User: The target is the bacterial addiction module toxin RelE: MTNDTIKTVIWVNSAKEELLEFPEDVIDEIGYILYRVQINQNHPKIKPLKGFNGVFEIRSNYQTDTYRTIYAIKIDDTVYVLHAFKEKSPKGIKTPQQTIDLIQQRLQIAIQISQTRQS

The starting nanobody, numbered sequentially like the target, is: EVQLVESGGGLVQPGGSLTLSCAASGFTFSSYGMAWYRQAPGKKRELVAYIRKSGTTYYMDSVKGRFTISRDNAKNSVYLQMNSLRAEDTAVYYCAKAAETPFLLDEGDMDYWGQGTLVTVSS

Backbone model:
Amino acid sequence: MTNDTIKTVIWVNSAKEELLEFPEDVIDEIGYILYRVQINQNHPKIKPLKGFNGVFEIRSNYQTDTYRTIYAIKIDDTVYVLHAFKEKSPKGIKTPQQTIDLIQQRLQIAIQISQTRQS
Amino acid sequence: EVQLVESGGGLVQPGGSLTLSCAASGFTFSSYGMAWYRQAPGKKRELVAYIRKSGTTYYMDSVKGRFTISRDNAKNSVYLQMNSLRAEDTAVYYCAKAAETPFLLDEGDMDYWGQGTLVTVSS
């Protein structure tokens, strides 16, 4: 039986510190959902991030705010947490370009980390 | 010194019920999340259920609807009510204390563990 494998998590740049600034209820929910990702289980609050391949987001609602955590899982067998942030726009149907650029930058860092570990 | 002592394990038939208890000491119990993990023979330890200091609960899909985690801060205790038990629930069950700050539910983020209590579900 091979169902006991747990993927590791790598926090890219300040991603862990960003997540830990969220309300405790949000941190706990995201931690639970990330654990499910580590064991290859799904969750309704996971969605693909538009414009990326193999990059996903977790949306956690708390009071009137939405908190987003962005991760990549198709680089290798590791979960790379790229960015965590509170959504600032009430109209938030689009991720701001500055945020997209940061995610892309950190995705490239995750790819470099993976290549170093493969060498 | 932090201590977590599990009890309530035993042999039970499929469809039966058990209640596990974990008595905690050596820390401010009400300030920390608590978890139950289990480890079947030859497998890695896996999360079963987590309860936050506020009382909010999370369950893995394999146990959701059958198991209930609860806490009693006055008794420094956490419980796992297990109903409708199945053979695949056979494992050593461990009580675990979350680290001081809010954190993820990765096994490595639990800072203290009990000795475990064996649950065997068998005809």

Advisor: All structures and outcomes here are computed predictions, untested by experiment.

User: Is the binder mutation F103M predicted to improve on the starting baseline?

Advisor: No, it is roughly equal, so the baseline stays. In CDR3, F103 only grazes target I27 and D28. Methionine also brushes K16 and L20, but neither side chain packs firmly.

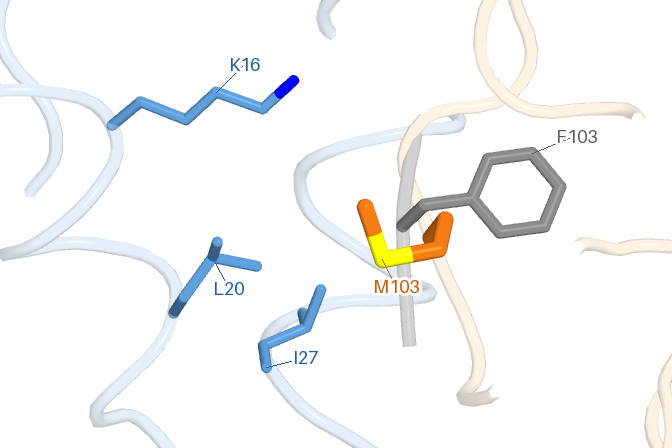
F103M beside target K16, L20 and I27, with the old side chain gray, the new one orange and target residues blue. Dashes in these pictures mark polar contacts in a single prediction; the text follows the consensus of the predictions, so the two can differ.

User: Does F103I with D106A reduce binding?

Advisor: No, predicted binding increases, and this variant becomes the baseline. I103 settles against target W11, K16, L19 and L20, a largely hydrophobic patch. Also in CDR3, A106 gives up aspartate's hydrogen bond to target Q38. Better packing or removal of a charge could explain the gain.

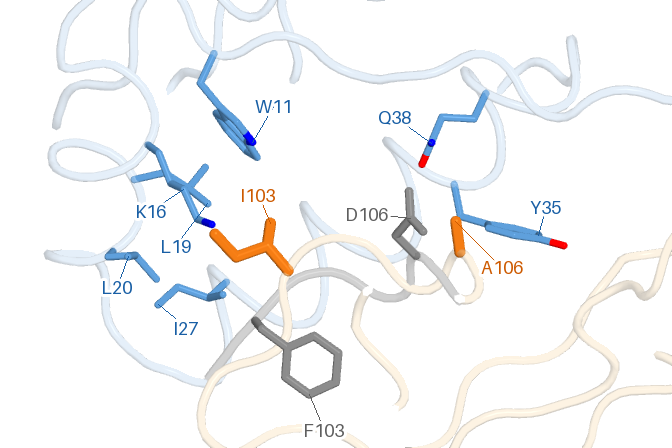
F103I and D106A among target W11, K16, L19, L20, Y35 and Q38.

User: Should S54G with I103F keep, gain or lose binding?

Advisor: It is likely to keep it, and the baseline stands. G54 in CDR2 loses a faint contact with target D25, while F103 covers W11, K16 and L20 but no longer packs against L19. Phenylalanine's acceptable return hints that D106A mattered, though no variant isolates it.

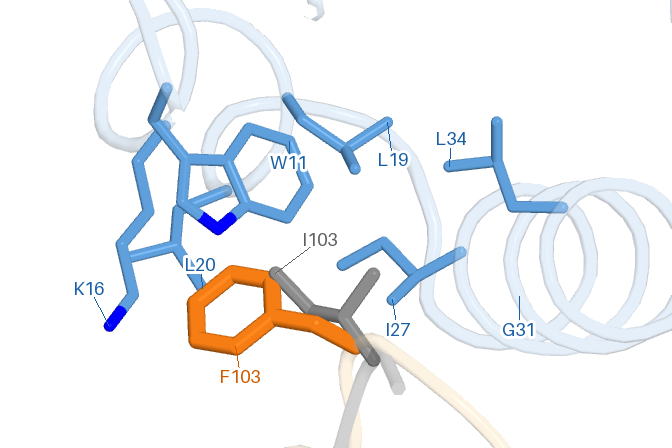
I103F beside target W11, K16, L19 and L20.

User: Does the K53T variant bind more tightly or more loosely?

Advisor: More tightly, by prediction, and it becomes the baseline. This CDR2 position trades a salt bridge with target E24 for a glancing touch, so the contacts do not explain the gain.

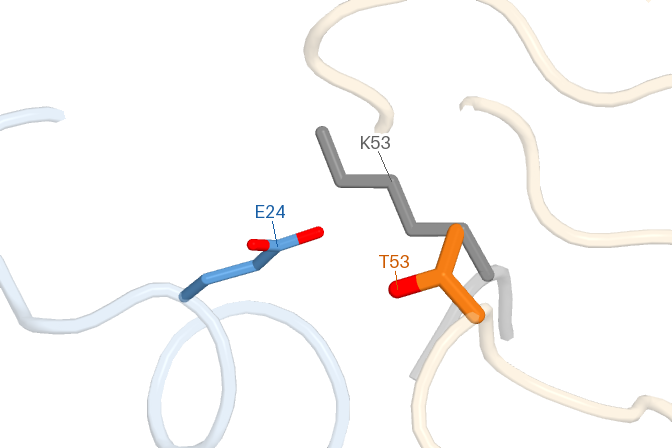
K53T beside target E24.

User: Are R52T, E100P and L105M together an improvement?

Advisor: Yes, a predicted improvement, and all three carry forward. In CDR2, T52 gives up arginine's salt bridges to target D25 and D28 but still rests against D28, while binder S54 gains a hydrogen bond to D25. In CDR3, M105 keeps leucine's contacts with target G31, Y32 and Y35 and adds D28. Position 100 makes no lasting contact either way, though proline may stiffen the loop. The credit cannot be divided.

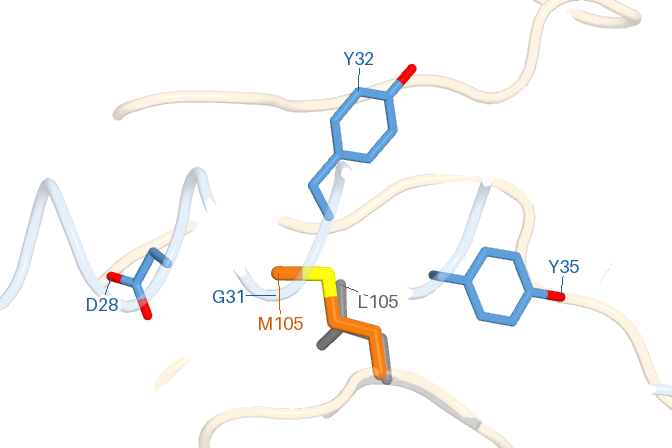
L105M against target D28, G31, Y32 and Y35.

User: Do S54F, I103V and L104Y reduce binding?

Advisor: Yes, predicted binding falls sharply, so they are dropped. F54 swaps the hydrogen bond to target D25 for packing against E24, and the shorter V103 loses target I27. In CDR3, Y104 keeps target V9 and W11 but exchanges L34 for G31. Binder M105 loses target D28 and G31, perhaps crowded by the tyrosine.

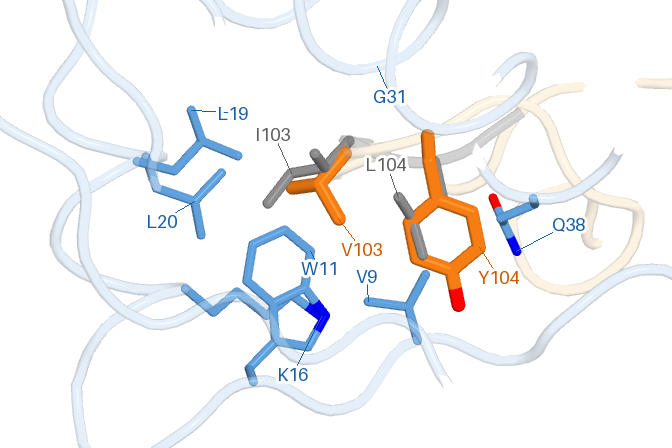
I103V and L104Y among target V9, W11, K16, L19, L20 and G31.

User: Are L104Y, M105F and A106F expected to keep, gain or lose binding?

Advisor: They are likely to lose a great deal, so the baseline stays. Y104 leaves target V9, W11 and L34, and F106 takes its place, while F105 lacks methionine's contact with target D28. Hydrogen bonds from binder L47 to target Y35 and binder S54 to target D25 also vanish. Three added rings may force the loop to rearrange.

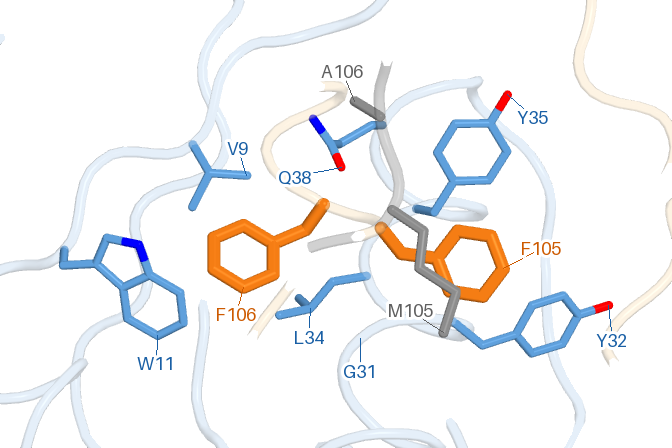
M105F and A106F among target V9, W11, G31, Y32, L34 and Y35.

User: With A98K, P102A and L104G, is binding tighter or looser?

Advisor: It is predicted to be tighter, making this the baseline. Where A98 had no stable contact, K98 in CDR3 forms a salt bridge with target D28. A102 loses a faint touch on target I27, and G104 surrenders packing against target V9, W11 and L34. Binder T53 now rests against target E24. The new charge pair plausibly outweighs the lost packing, although loop flexibility could also contribute.

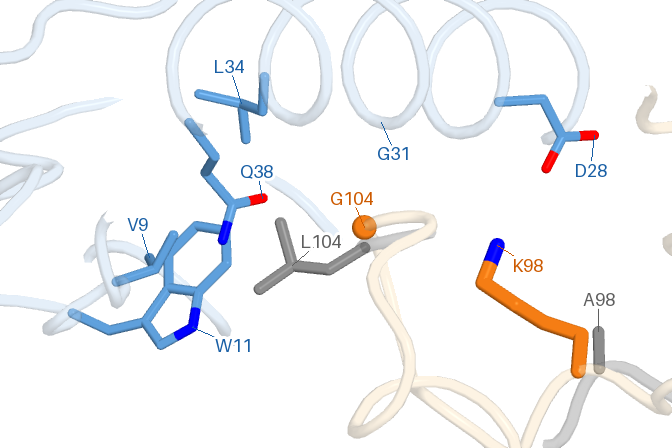
L104G and A98K with target V9, W11, D28, G31 and L34.

User: Do S54L, I103Y and G104T improve on the baseline?

Advisor: No, they are a large predicted step backward and are discarded. T104 gains contact with target L34 and a hydrogen bond to Q38. However, L54 cannot keep serine's bond to target D25, Y103 loses target L19 and I27, and binder M105 loses target G31. Any of these losses could contribute.

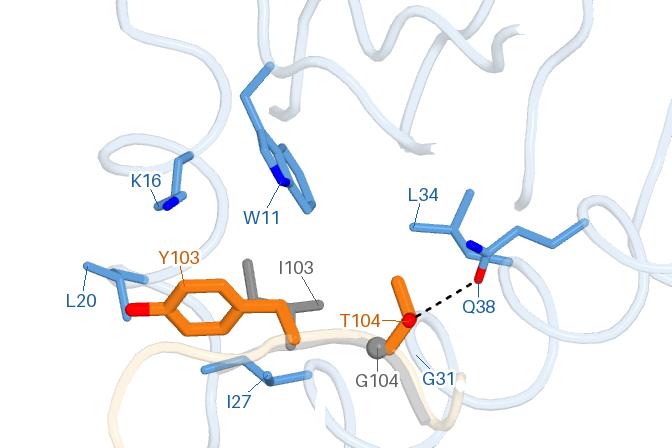
I103Y and G104T among target W11, K16, L20, I27, L34 and Q38.

User: Does Y59N reduce binding?

Advisor: No, predicted binding holds, and the baseline is unchanged. This CDR2 residue hydrogen-bonds to target Y32 through its backbone, which probably explains why asparagine serves equally well.

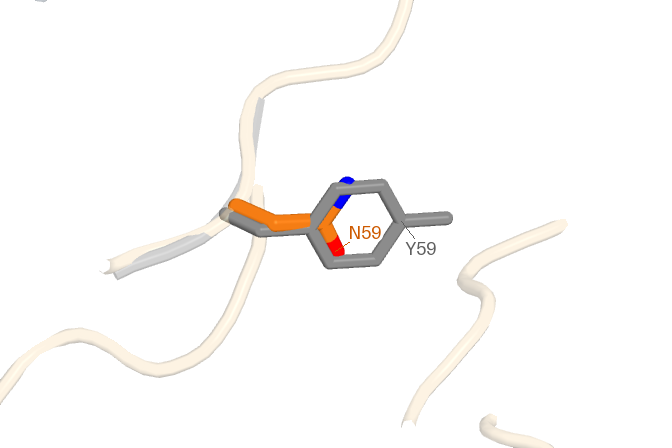
Y59N, with no target residue close enough to be drawn.

User: Should T52R, I103G and M105L keep, gain or lose binding?

Advisor: They are likely to lose it and are not kept. R52 regains a salt bridge with target D25, but binder S54 loses its bond there. G103 only skims the patch around target W11, and L105 lacks methionine's contacts with target D28 and Y35. New contacts elsewhere, including binder Y50 with target D28, apparently do not compensate.

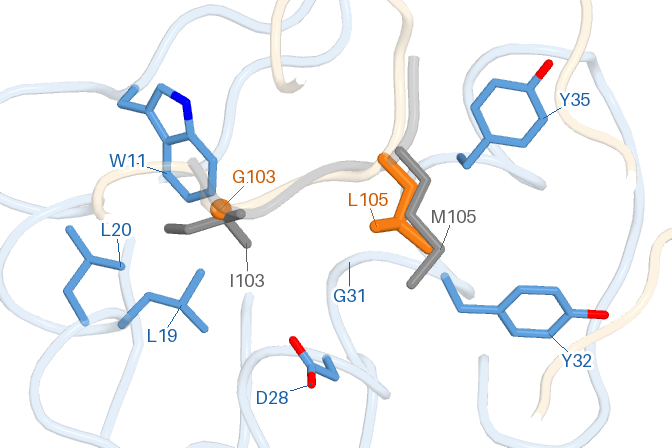
I103G and M105L with target W11, L19, L20, D28, Y32 and Y35.

User: Does the variant with K98N, I103N and A106Y bind more tightly or more loosely?

Advisor: Far more loosely, by prediction, so the baseline stands. N98 loses the salt bridge to target D28, and polar N103 hardly engages the hydrophobic patch. Y106 reaches target V9, W11, L34 and Q38 instead of Y35, while binder M105 loses target G31 and Y35, suggesting a displaced loop.

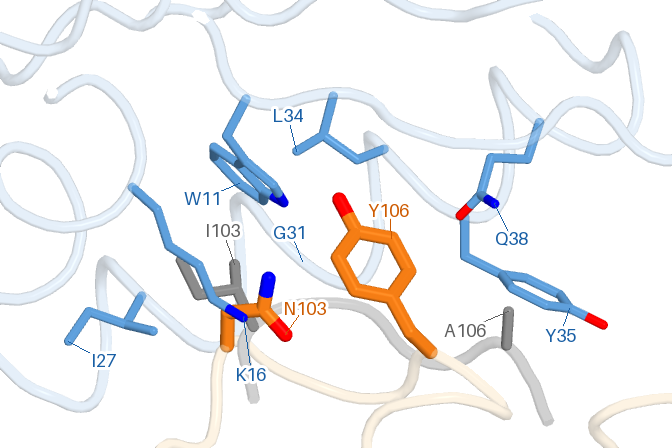
I103N and A106Y among target W11, K16, I27, L34, Y35 and Q38.

User: Is T52A with T53L an improvement?

Advisor: No, it is predicted to be roughly equal, and both threonines stay. A52 loosens contact with target D28, and L53 loses a hydrogen bond and packing with target E24. Binder Y50 gains both kinds of contact with target D28, possibly offsetting this.

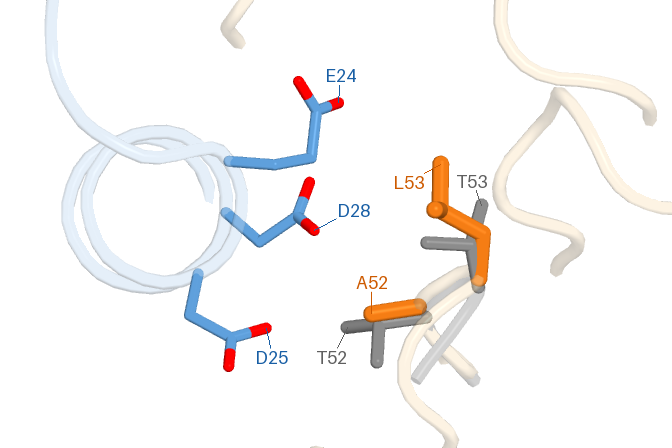
T53L and T52A beside target E24, D25 and D28.

User: Do S54Q, Y59L and I103H reduce binding?

Advisor: Yes, predicted binding drops, and none carries forward. L59 preserves the backbone bond to target Y32, but Q54 loses the bond to target D25. H103 hydrogen-bonds to target W11 while giving up L20 and I27, and binder M105 loses target Y35. The new polar contact seems insufficient to repay these losses.

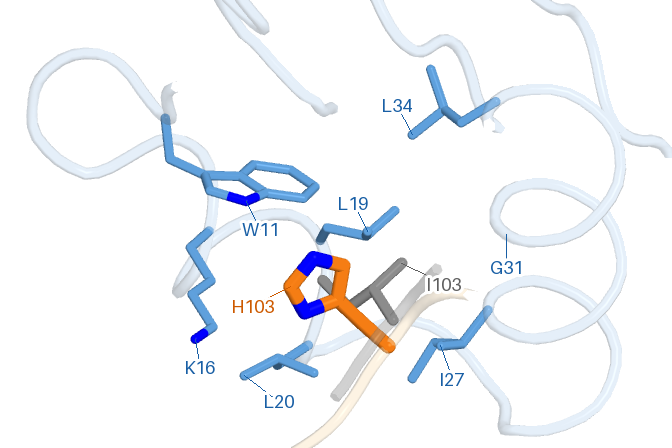
I103H beside target W11, K16, L19, L20 and I27.

User: Is Y58H with I103G expected to keep, gain or lose binding?

Advisor: It is likely to keep it, leaving the baseline in place. H58 in CDR2 lies against target E29 and Y32 as tyrosine does. G103 sheds isoleucine's packing, while binder Y50 and T52 gain hydrogen bonds to target D28 and D25, respectively. These may compensate, so a side chain at 103 appears dispensable in this setting.

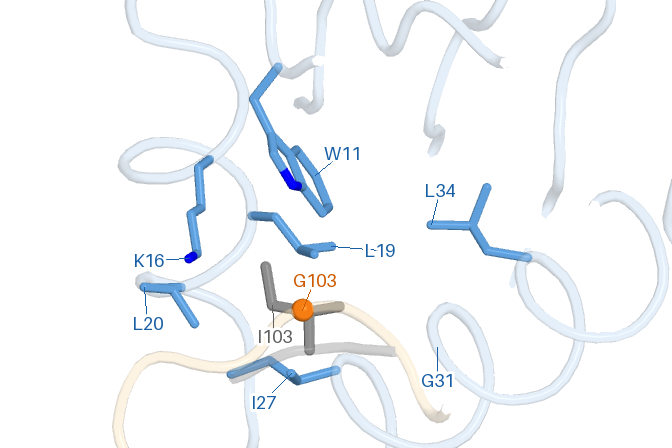
I103G beside target W11, K16, L19, L20 and I27.

User: Does T101G make binding tighter or looser?

Advisor: Neither, it is predicted to bind about as well, and T101 stays. Both residues at this CDR3 position merely brush target K16 and L20, so there is probably little to lose.

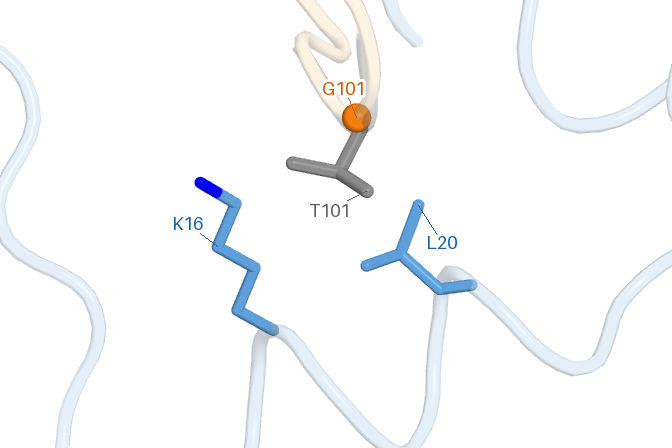
T101G beside target K16 and L20.

User: Is I103Y alone an improvement?

Advisor: No, it is a predicted step backward, so I103 stays. Tyrosine keeps target W11 and L19 and adds L34, but loses K16, L20 and I27. Binder M105 also loses target Y35. Since phenylalanine is tolerated in an earlier baseline, the hydroxyl may be more troublesome than the ring.

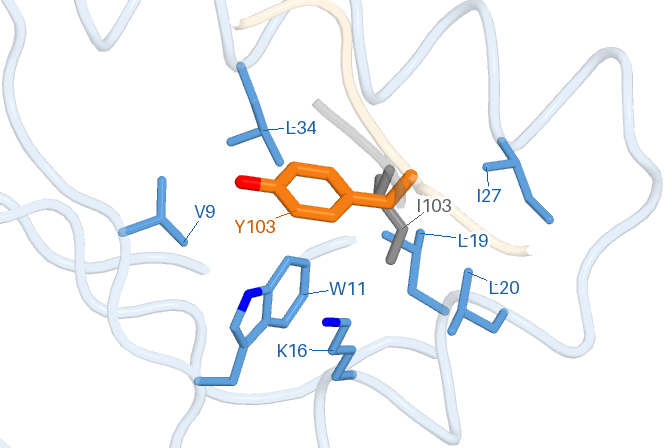
I103Y among target W11, K16, L19, L20, I27 and L34.

User: Which design is best overall?

Advisor: The best carries R52T, K53T, A98K, E100P, P102A, F103I, L104G, L105M and D106A. It is predicted to bind far better than the start, with a confidently modelled interface.

Its sequence is: EVQLVESGGGLVQPGGSLTLSCAASGFTFSSYGMAWYRQAPGKKRELVAYITTSGTTYYMDSVKGRFTISRDNAKNSVYLQMNSLRAEDTAVYYCAKKAPTAIGMAEGDMDYWGQGTLVTVSS

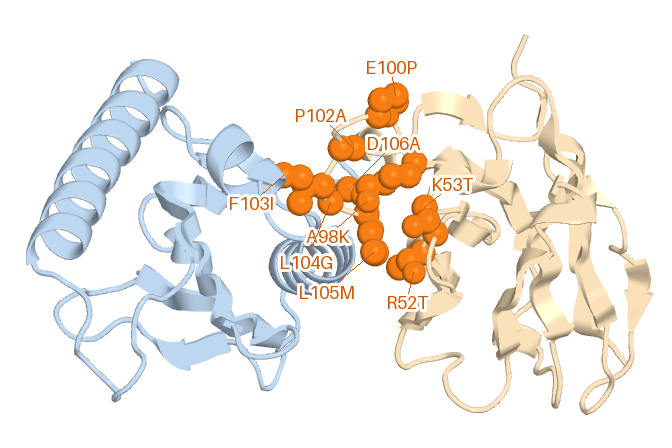
The final complex, with the target pale blue, the binder pale orange and side chains that differ from the start as orange spheres.

User: What does this target want from a binder?

Advisor: Along the target's acidic E24, D25 and D28, the predictions favor small polar binder residues, T52, T53 and S54, plus K98 for a salt bridge. Positive charge does not help everywhere: threonine beats lysine at 53, the only gain traced to a single mutation.

For packing, they favor flexible M105 against target G31, Y32 and Y35, flanked by small residues at binder 104 and 106. Hydrophobic I103 suits the patch around target W11, L19, L20 and I27, although phenylalanine and glycine are tolerated in some combinations. Binder L47, Y58, M60 and the backbone of 59 hold target Y32 and Y35, while binder D61 pairs with target R36.

The predictions disfavor tyrosine at binder 103. Asparagine or histidine there, larger residues at 54 and aromatic rings at 104 to 106 also look best avoided, though that evidence comes only from combined mutations.